Scientist: The target is a DUF488 family protein, with this sequence: MPTTPAPAPDVRVRRVYEPPSPGDGTRVLVDRLWPRGLAKADAHIDVWPKALCPSTELRHWFHGPGQGDYEEFRRRYEAELAAPEAAEALDHLRTLAETGPLTLLTATRHPETSHTTVLREELTG

The starting design is an antibody Fv: VH: QVQLQQSGPRLVRPSQTLSLTCAISGDSINGHLRVWSWIRQSPSRGLEWLGRTYPLLPGKNDYAVSVKSRITVNPDTSRNQFTLQLNSVTPEDTALYYCARLLFGFFVPRKDPNDYWGQGTLVTVSS VL: QSALTQPASVSGSPGQSITISCTGTSSNIGNYNYVNWYQQHPDKAPKVLLYEVSERASGVSSRFSGSKSGNTASLTISGLQAEDQADYHCSSFASGSQVVFGGGTKLTVL

Modelled complex:
């Protein structure tokens, strides 16, 4: 049977509270804090790369008074992701994505304006 | 229940290739997030990591800078084992060699966050 | 020459707490939060106690705890017991996907 490699990595985003699906592949928690109310035995988290989470300072700025600008958040977060530990973690995740789907998991209710959009772009670009 | 059993020669002549095998029982070499490594220990240098293989990530081996020109680590998924080959050995390669399933970076089997080591093989490189 | 510096020996009495330091550089401990601590009894292979600086491996007593500050990681053993007498090694992830070890610390329980 001839095989053709998939053209792009399959990187998904789901809320961590959704039930695990067999198609999730490697399940990656990308929040700094463990999800409240979720036992570790039930979470089925494969990887928890805390270095890829936005710094406390960046999160405070973005969510604080004055309503942070998402485009500036992206720029600053991309700079944080260039730090050695984060860059190496991204490289390892890109390598894992070559072997199957990655599913980024977050407790965030609105991932489209969150760090997961930036991470997905870093892992697929 | 996870056990690593090493085998291979204990005496190797200078300039030859050191070859060791690590057989795995109680776990699958292709298990998710498994990283299989070789480490050596000597009185003069202590513990030294030599290299690792990621069987689910073909072609993705990492080797210690000090040996990268001479080392190969090969998984054998059909036999559930992995090997070390270290070429062109000198007496400085004399050490106690271990294979192990190590916790490395975020490659941690979260349901069993533990390491497992082989029994060790003392390899002497001498004429 | 170990890339990480540990004291050669430490000692303590049963019931006391002791701390073992592990000092590296920005190319390892300073920039990476992947520090492991291993216990090694005589004639035995090492066995991981802590990973990711402070996470306990399965079955490891809460008497073992870890932390890091700057380029220095620390292992603390509280409630020292006779069976804690062993060699202790630290390791760290290092730039270029390397792993480096400390020279080891012999703990004596008096």
């Amino acid at each position: 049977m001839p095989t053709t490699p998939a053209p792009a990595p399959d990187v998904r985003v789901r809320r961590v509270y959704e039930p695990p699906s067999p198609g999730d592949g490697t399940r990656v928690l990308v929040d700094r804090l463990w999800p409240r109310g979720l036992a570790k035995a039930d979470a089925h988290i494969d990887v928890w790369p805390k270095a890829l989470c936005p710094s406390t300072e960046l999160r405070h700025w973005f969510h604080g008074p004055g309503q942070g600008d998402y485009e500036e958040f992206r720029r600053r977060y991309e700079a944080e992701l260039a730090a050695p530990e984060a860059a190496e973690a991204l490289d390892h995740l890109r390598t894992l994505a070559e072997t199957g789907p990655l599913t980024l998991l977050t407790a965030t209710r609105h991932p489209e304006t969150s760090h997961t959009t930036v991470l997905r772009e870093e892992l697929t670009g | 229940q996870v056990q690593l059993q090493q085998s291979g020669p204990r005496l190797v002549r200078p300039s030859q290739t050191l070859s060791l095998t690590c057989a795995i029982s109680g776990d699958s070499i292709n298990g998710h997030l498994r990283v299989w490594s070789w480490i050596r220990q000597s009185p003069s240098r202590g513990l030294e990591w030599l290299g690792r293989t990621y069987p689910l990530l073909p072609g993705k081996n990492d080797y210690a800078v000090s040996v990268k020109s001479r080392i190969t680590v090969n998984p054998d998924t059909s036999r559930n084992q992995f090997t070390l080959q270290l070429n062109s050995v000198t007496p400085e390669d004399t050490a106690l060699y271990y294979c192990a399933r190590l916790l490395f970076g975020f490659f941690v089997p979260r349901k069993d966050p533990n390491d497992y080591w082989g029994q060790g093989t003392l390899v002497t490189v001498s004429s | 020459q170990s890339a990480l510096t540990q004291p050669a020996s430490v000692s303590g009495s049963p019931g006391q707490s002791i701390t073992i330091s592990c000092t590296g550089t920005s190319s390892n401990i300073g920039n990476y939060n992947y520090v492991n601590w291993y216990q090694q009894h005589p004639d035995k292979a090492p066995k991981v106690l802590l990973y990711e600086v402070s996470e306990r491996a399965s079955g490891v007593s809460s008497r073992f705890s870890g932390s890091k500050s700057g380029n220095t990681a620390s292992l603390t053993i509280s409630g020292l017991q006779a069976e804690d007498q062993a060699d202790y090694h630290c390791s760290s992830f290092a730039s270029g996907s390397q792993v480096v070890f400390g020279g080891g610390t012999k703990l004596t329980v008096l």

How does it sit on the target?

Colleague: All structures and binding effects here are computed, not measured. Numbering runs sequentially along each chain. VH F106, in CDR-H3, lies against a largely hydrophobic patch of target V47, P49, A89, H92 and L93, with VH F107 alongside on target H92 and L96. CDR-H1 meets the region around target D46, and CDR-H2 reaches target T95. VL covers target P84, E85 and E88 and forms a salt bridge to target K50.

Scientist: Can you tell me whether VH K60Y is predicted to improve or worsen binding?

Colleague: Worsen it. The lysine, in CDR-H2, rests against target T95. The tyrosine variant cannot be placed reliably, so the cause is unclear. The starting design stays.

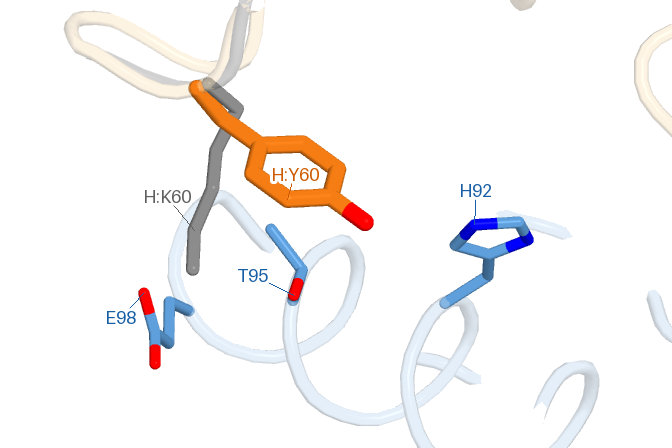
VH K60Y near target H92, T95 and E98, with the old side chain gray, the new one orange and target residues blue. Here and below, any dashes link polar atoms that lie close in one sampled model; a bond that most other predictions lack is treated as absent in the text.

Scientist: Does predicted binding get worse or better with VL F93Y?

Colleague: Better, most likely. In CDR-L3, the phenylalanine touches target E88 and H92. Tyrosine gives up H92 but stays against E88 and hydrogen-bonds to it. VL Y32 also gains contact with E88 and VH F106 with target L96, while VL S97 loses its bond to E88 and VH L57 leaves target T99. A ring bearing a hydroxyl probably suits the glutamate better. This becomes the best design so far.

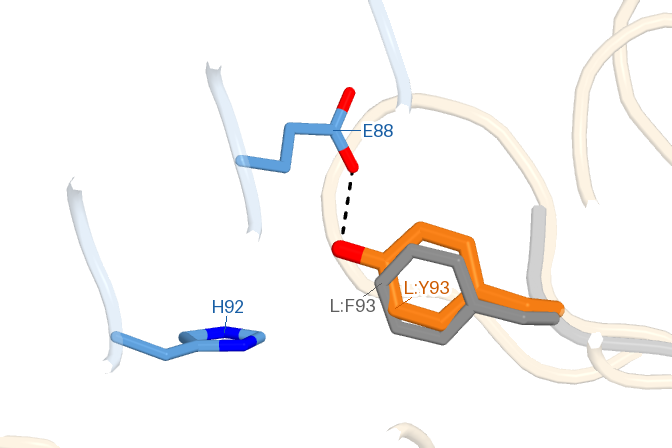
VL F93Y beside target E88 and H92.

Scientist: Which describes VH R110K: a stronger binder than the best design so far, or a weaker one?

Colleague: A far weaker one, as modelled. This CDR-H3 arginine lies against target D46. Lysine keeps the positive charge, so charge alone seems insufficient, but there is no trustworthy structure of the variant to say more.

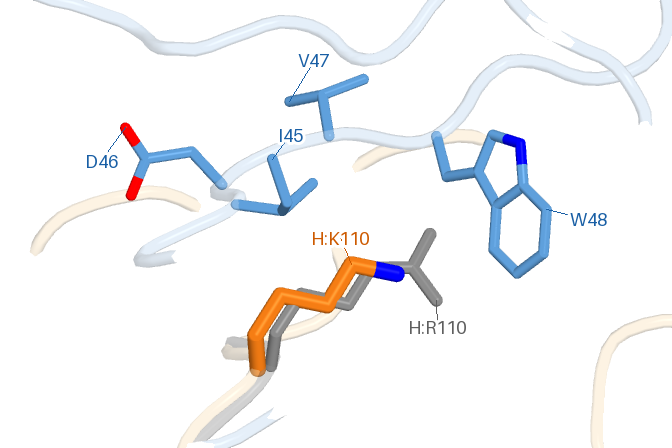
VH R110K laid onto the earlier design's pose, with target I45, D46, V47 and W48.

Scientist: Quick question: does VH R110G make it bind better?

Colleague: No, predicted binding is far worse. Glycine removes the side chain that meets target D46 and may loosen the loop. That is only an inference, since the variant's placement is uncertain.

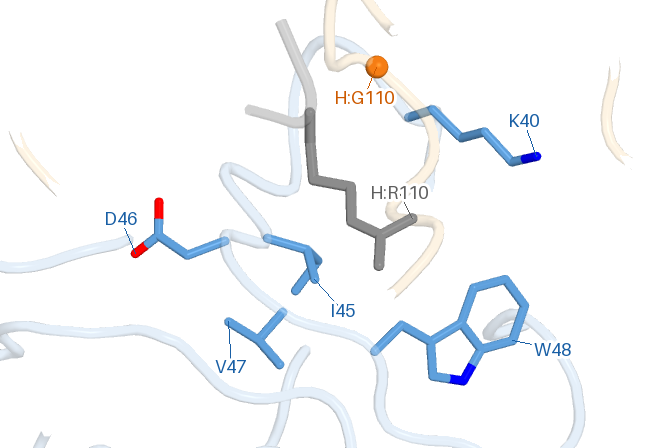
VH R110G laid onto the earlier design's pose, with target K40 and I45 through W48.

Scientist: Can you tell me whether VH R110V improves or worsens binding?

Colleague: It improves predicted binding greatly. Valine trades the contact with target D46 for target W34, K40, I45 and V47. A compact hydrophobic group plausibly fits these nonpolar surfaces better than a long, charged one. Elsewhere, VL E52 gains a salt bridge to target K50 and VL N31 touches target P84, while VH L33 leaves target V47 and VH F104 leaves target H92. The mutation is carried forward with VL F93Y.

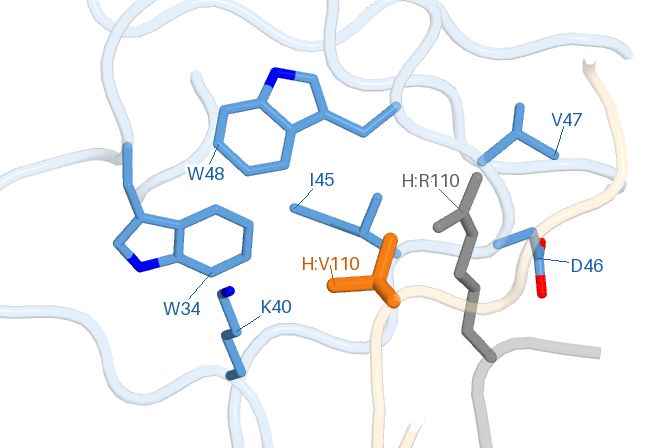
VH R110V among target W34, K40 and I45 through W48.

Scientist: Is binding expected to get worse or better with VH F106L?

Colleague: Worse, most likely. The phenylalanine spans target V47, P49, A89, H92, L93 and L96, whereas leucine reaches only P49, H92 and L93. It is still hydrophobic, but apparently too small to cover the patch, so phenylalanine stays.

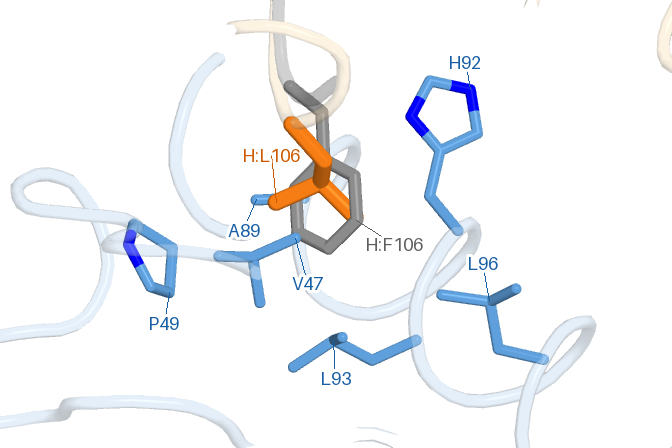
VH F106L with target V47, P49, A89, H92, L93 and L96.

Scientist: Is the VH H32K variant a stronger binder than the best design so far, or a weaker one?

Colleague: Neither; it is predicted to bind equivalently. The CDR-H1 histidine hydrogen-bonds to target T26 and leans on target D46. Lysine bonds to the backbone of target G25 instead and adds a salt bridge to its D46 contact, while VH L33 regains target V47. The cost of ordering and desolvating a lysine may cancel those gains. Histidine is kept.

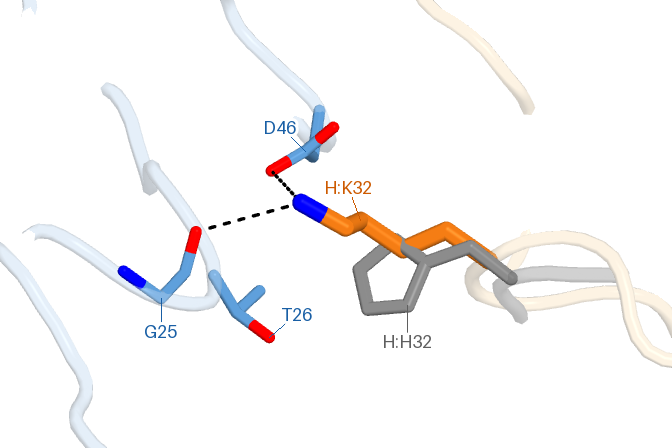
VH H32K beside target G25, T26 and D46.

Scientist: Does VL Y32N make it bind the target better?

Colleague: No, it binds far worse in the prediction. This CDR-L1 tyrosine lies along target P84, E85 and E88 and hydrogen-bonds to E88. Asparagine only grazes E85. VH Y54 and F104 pick up target H92, but VH F106 loses target P49 and L96, and VH D62 comes close to the similarly charged target E88. The ring may help seat the whole Fv.

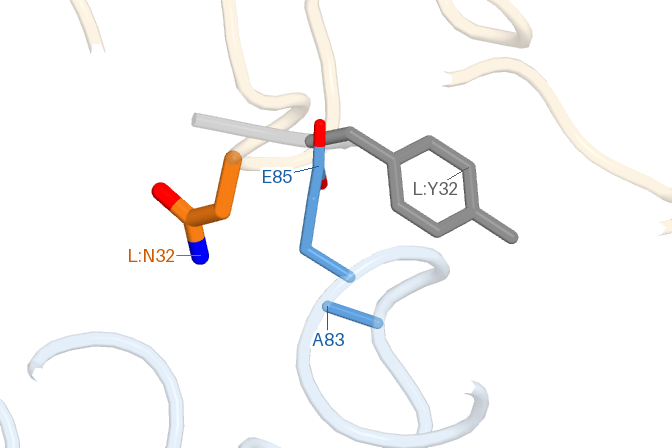
VL Y32N near target A83 and E85, with the old binder laid onto the new pose.

Scientist: And does VL Y32H improve or worsen predicted binding?

Colleague: It worsens it, also by a lot. Histidine keeps target E85 but loses P84 and E88, including the hydrogen bond. VH F106 slips from target V47 and P49 toward E88, and gains such as a salt bridge from VH K60 to target D91 do not compensate. Both replacements suggest that tyrosine's size and reach matter, and it stays.

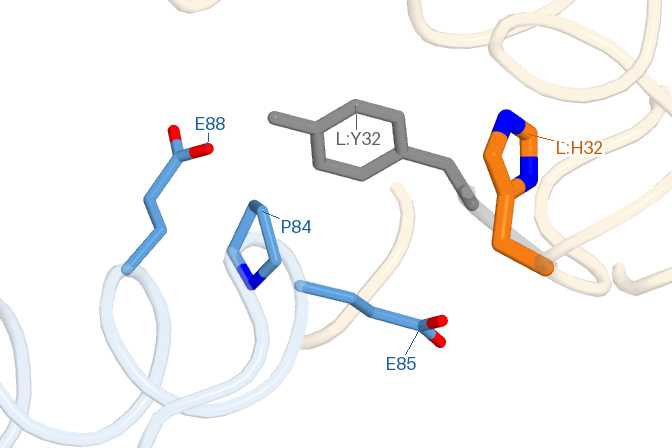
VL Y32H with target P84, E85 and E88.

Scientist: Can you tell me whether binding gets worse or better with VH F106Y?

Colleague: Far worse, the prediction says. Of the phenylalanine's patch, tyrosine retains only target A89, turning to target E85 and E88 and hydrogen-bonding to the latter. The Fv shifts, and VL N31 and Y32 lose target P84. The hydroxyl probably resists burial in the hydrophobic patch and draws the ring toward a polar partner, at the expense of packing.

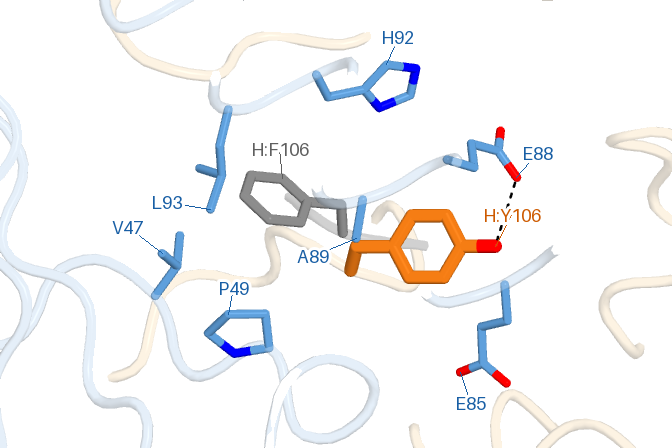
VH F106Y with target V47, P49, E85, E88, A89, H92 and L93.

Scientist: Which better describes VL E52W, a stronger binder or a weaker one?

Colleague: Neither; computed binding is about level with the best design so far. The CDR-L2 glutamate's salt bridge to target K50 gives way to tryptophan packing against target W48 and K50, and VH V110 loses target V47. It looks like an even trade, and glutamate is kept.

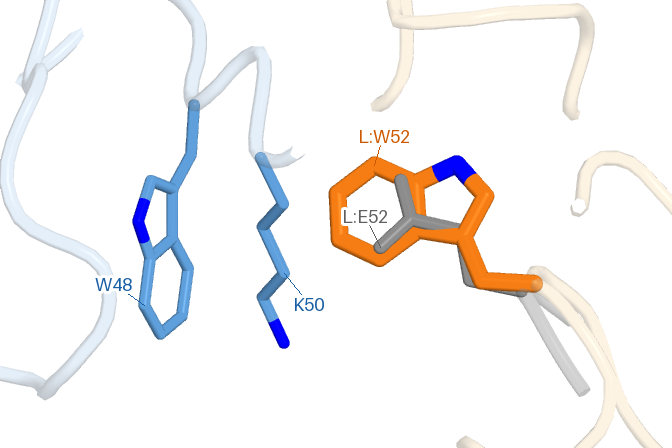
VL E52W beside target W48 and K50.

Scientist: Quick question: does VH L33D make binding better?

Colleague: No, it is expected to bind worse. The CDR-H1 leucine touches target D46 and L96, while aspartate hardly reaches D46. VH F106 also loses target L96, and VH V110 loses target V47. A short acidic side chain seems poorly suited to a spot between another acid and a leucine.

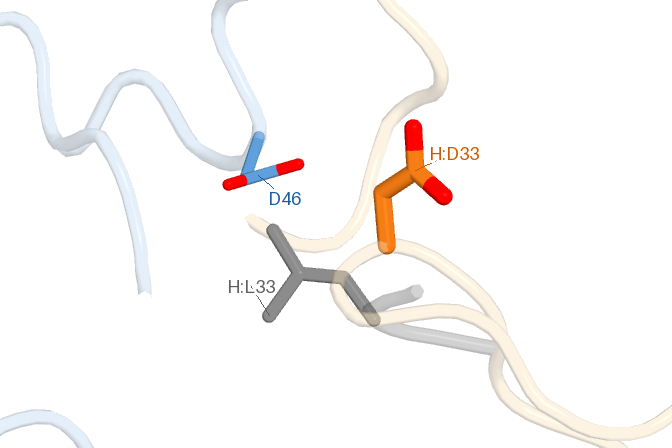
VH L33D near target D46, with the old binder laid onto the new pose.

Scientist: Does VL Y34D improve or worsen binding?

Colleague: It worsens modelled binding. The tyrosine, in CDR-L1, rests on target E85, which aspartate only brushes. The salt bridge from VL E52 to target K50 goes too, as does the hydrogen bond from VH H32 to target T26. Lost packing and added negative charge near a glutamate could both contribute.

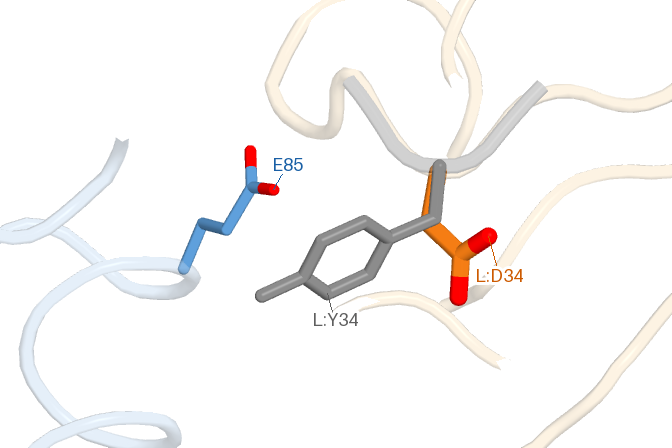
VL Y34D beside target E85.

Scientist: Does predicted binding get worse or better with VH K60T?

Colleague: Most likely neither. In the best design so far, this lysine has no lasting contact with the target, and threonine just skims target T95. There seems little to lose or gain with a small residue here, though bulky tyrosine fares worse in the starting design. Lysine stays.

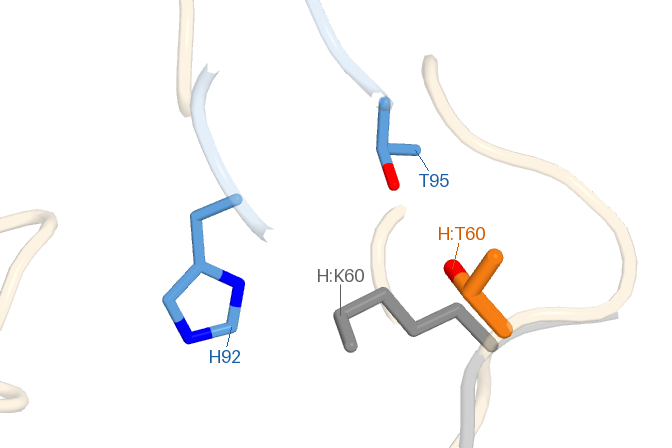
VH K60T near target H92 and T95.

Scientist: Is VL N33D a stronger binder than the best design so far, or a weaker one?

Colleague: A much weaker one, by prediction. The CDR-L1 asparagine makes a backbone hydrogen bond with target E85. Aspartate preserves it and even lies against E85, but that brings negative charges together. Since the shape hardly changes, repulsion is the likely cause.

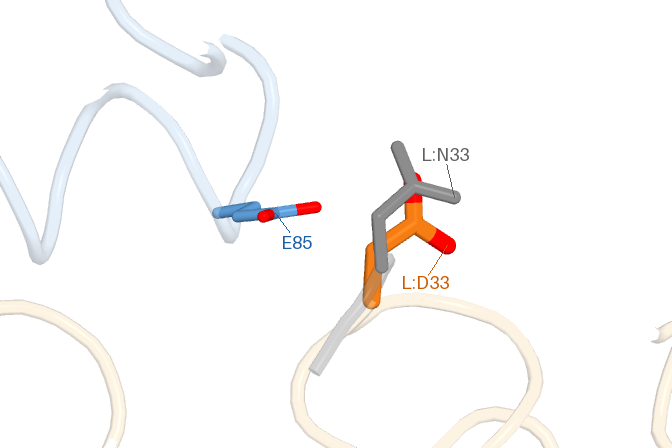
VL N33D beside target E85.

Scientist: Does VH L57I make it bind better?

Colleague: No, predicted binding stays about the same. Leucine and isoleucine both touch target T95 from CDR-H2, so the branching of the side chain seems to matter little. Leucine is kept.

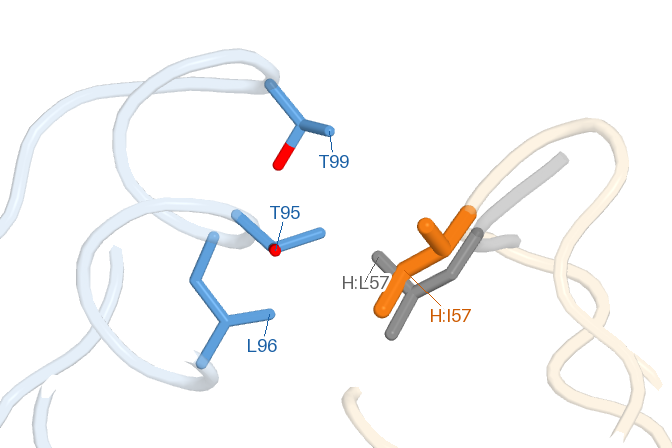
VH L57I with target T95, L96 and T99.

Scientist: Can you tell me whether VH L56F improves or worsens binding?

Colleague: It improves it, as computed. This CDR-H2 leucine makes only glancing contact with target T99, whereas phenylalanine settles against target L96. VH F106 gives up L96 but holds the rest of its patch. The larger ring probably extends the hydrophobic coverage, and the mutation is carried forward.

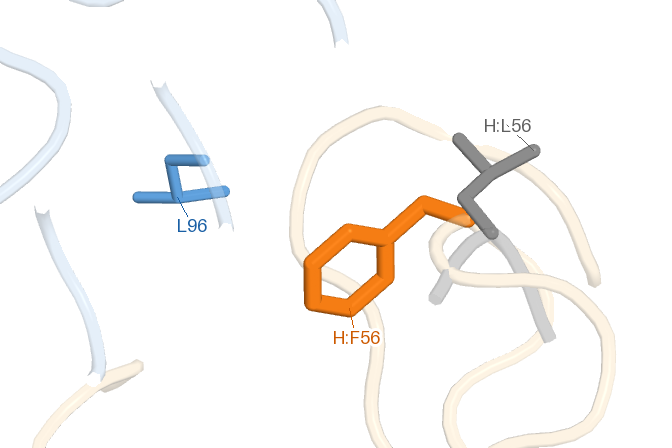
VH L56F beside target L96.

Scientist: Which design comes out best overall?

Colleague: The one combining VL F93Y, VH R110V and VH L56F. It is predicted to bind far better than the start, with a confidently modelled interface. Its sequence is: VH: QVQLQQSGPRLVRPSQTLSLTCAISGDSINGHLRVWSWIRQSPSRGLEWLGRTYPFLPGKNDYAVSVKSRITVNPDTSRNQFTLQLNSVTPEDTALYYCARLLFGFFVPVKDPNDYWGQGTLVTVSS VL: QSALTQPASVSGSPGQSITISCTGTSSNIGNYNYVNWYQQHPDKAPKVLLYEVSERASGVSSRFSGSKSGNTASLTISGLQAEDQADYHCSSYASGSQVVFGGGTKLTVL

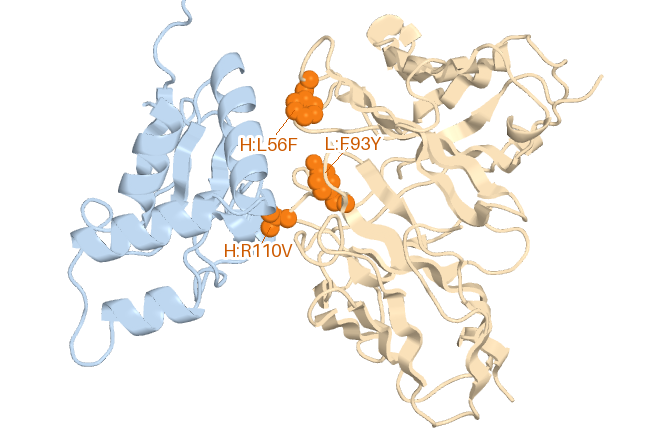
The final complex, with the target pale blue, the binder pale orange and the side chains that differ from the start as orange spheres.

Scientist: So what does this target want from a binder?

Colleague: The predictions favor hydrophobic packing from VH. That means phenylalanine at VH 106 on the patch around target P49 and L93, with VH F107, L33 and F56 gathered around target L96. At VH 110 they favor a compact valine against target W34, K40 and I45, over arginine, lysine or glycine.

From VL, they favor neutral groups along the target's acidic stretch: tyrosines at VL 32 and 93 hydrogen-bonding to target E88, and VL N33 and Y34 meeting target E85. There is more latitude at VH 32, VH 57 and VL 52, and VH 60 accepts threonine.

They argue against aspartate at VL 33, VL 34 or VH 33, smaller residues at VL 32, tyrosine at VH 60, and either shrinking VH F106 or adding a hydroxyl to it. A hydroxyl appears useful where the ring already faces a glutamate, and costly where it sits in the hydrophobic patch.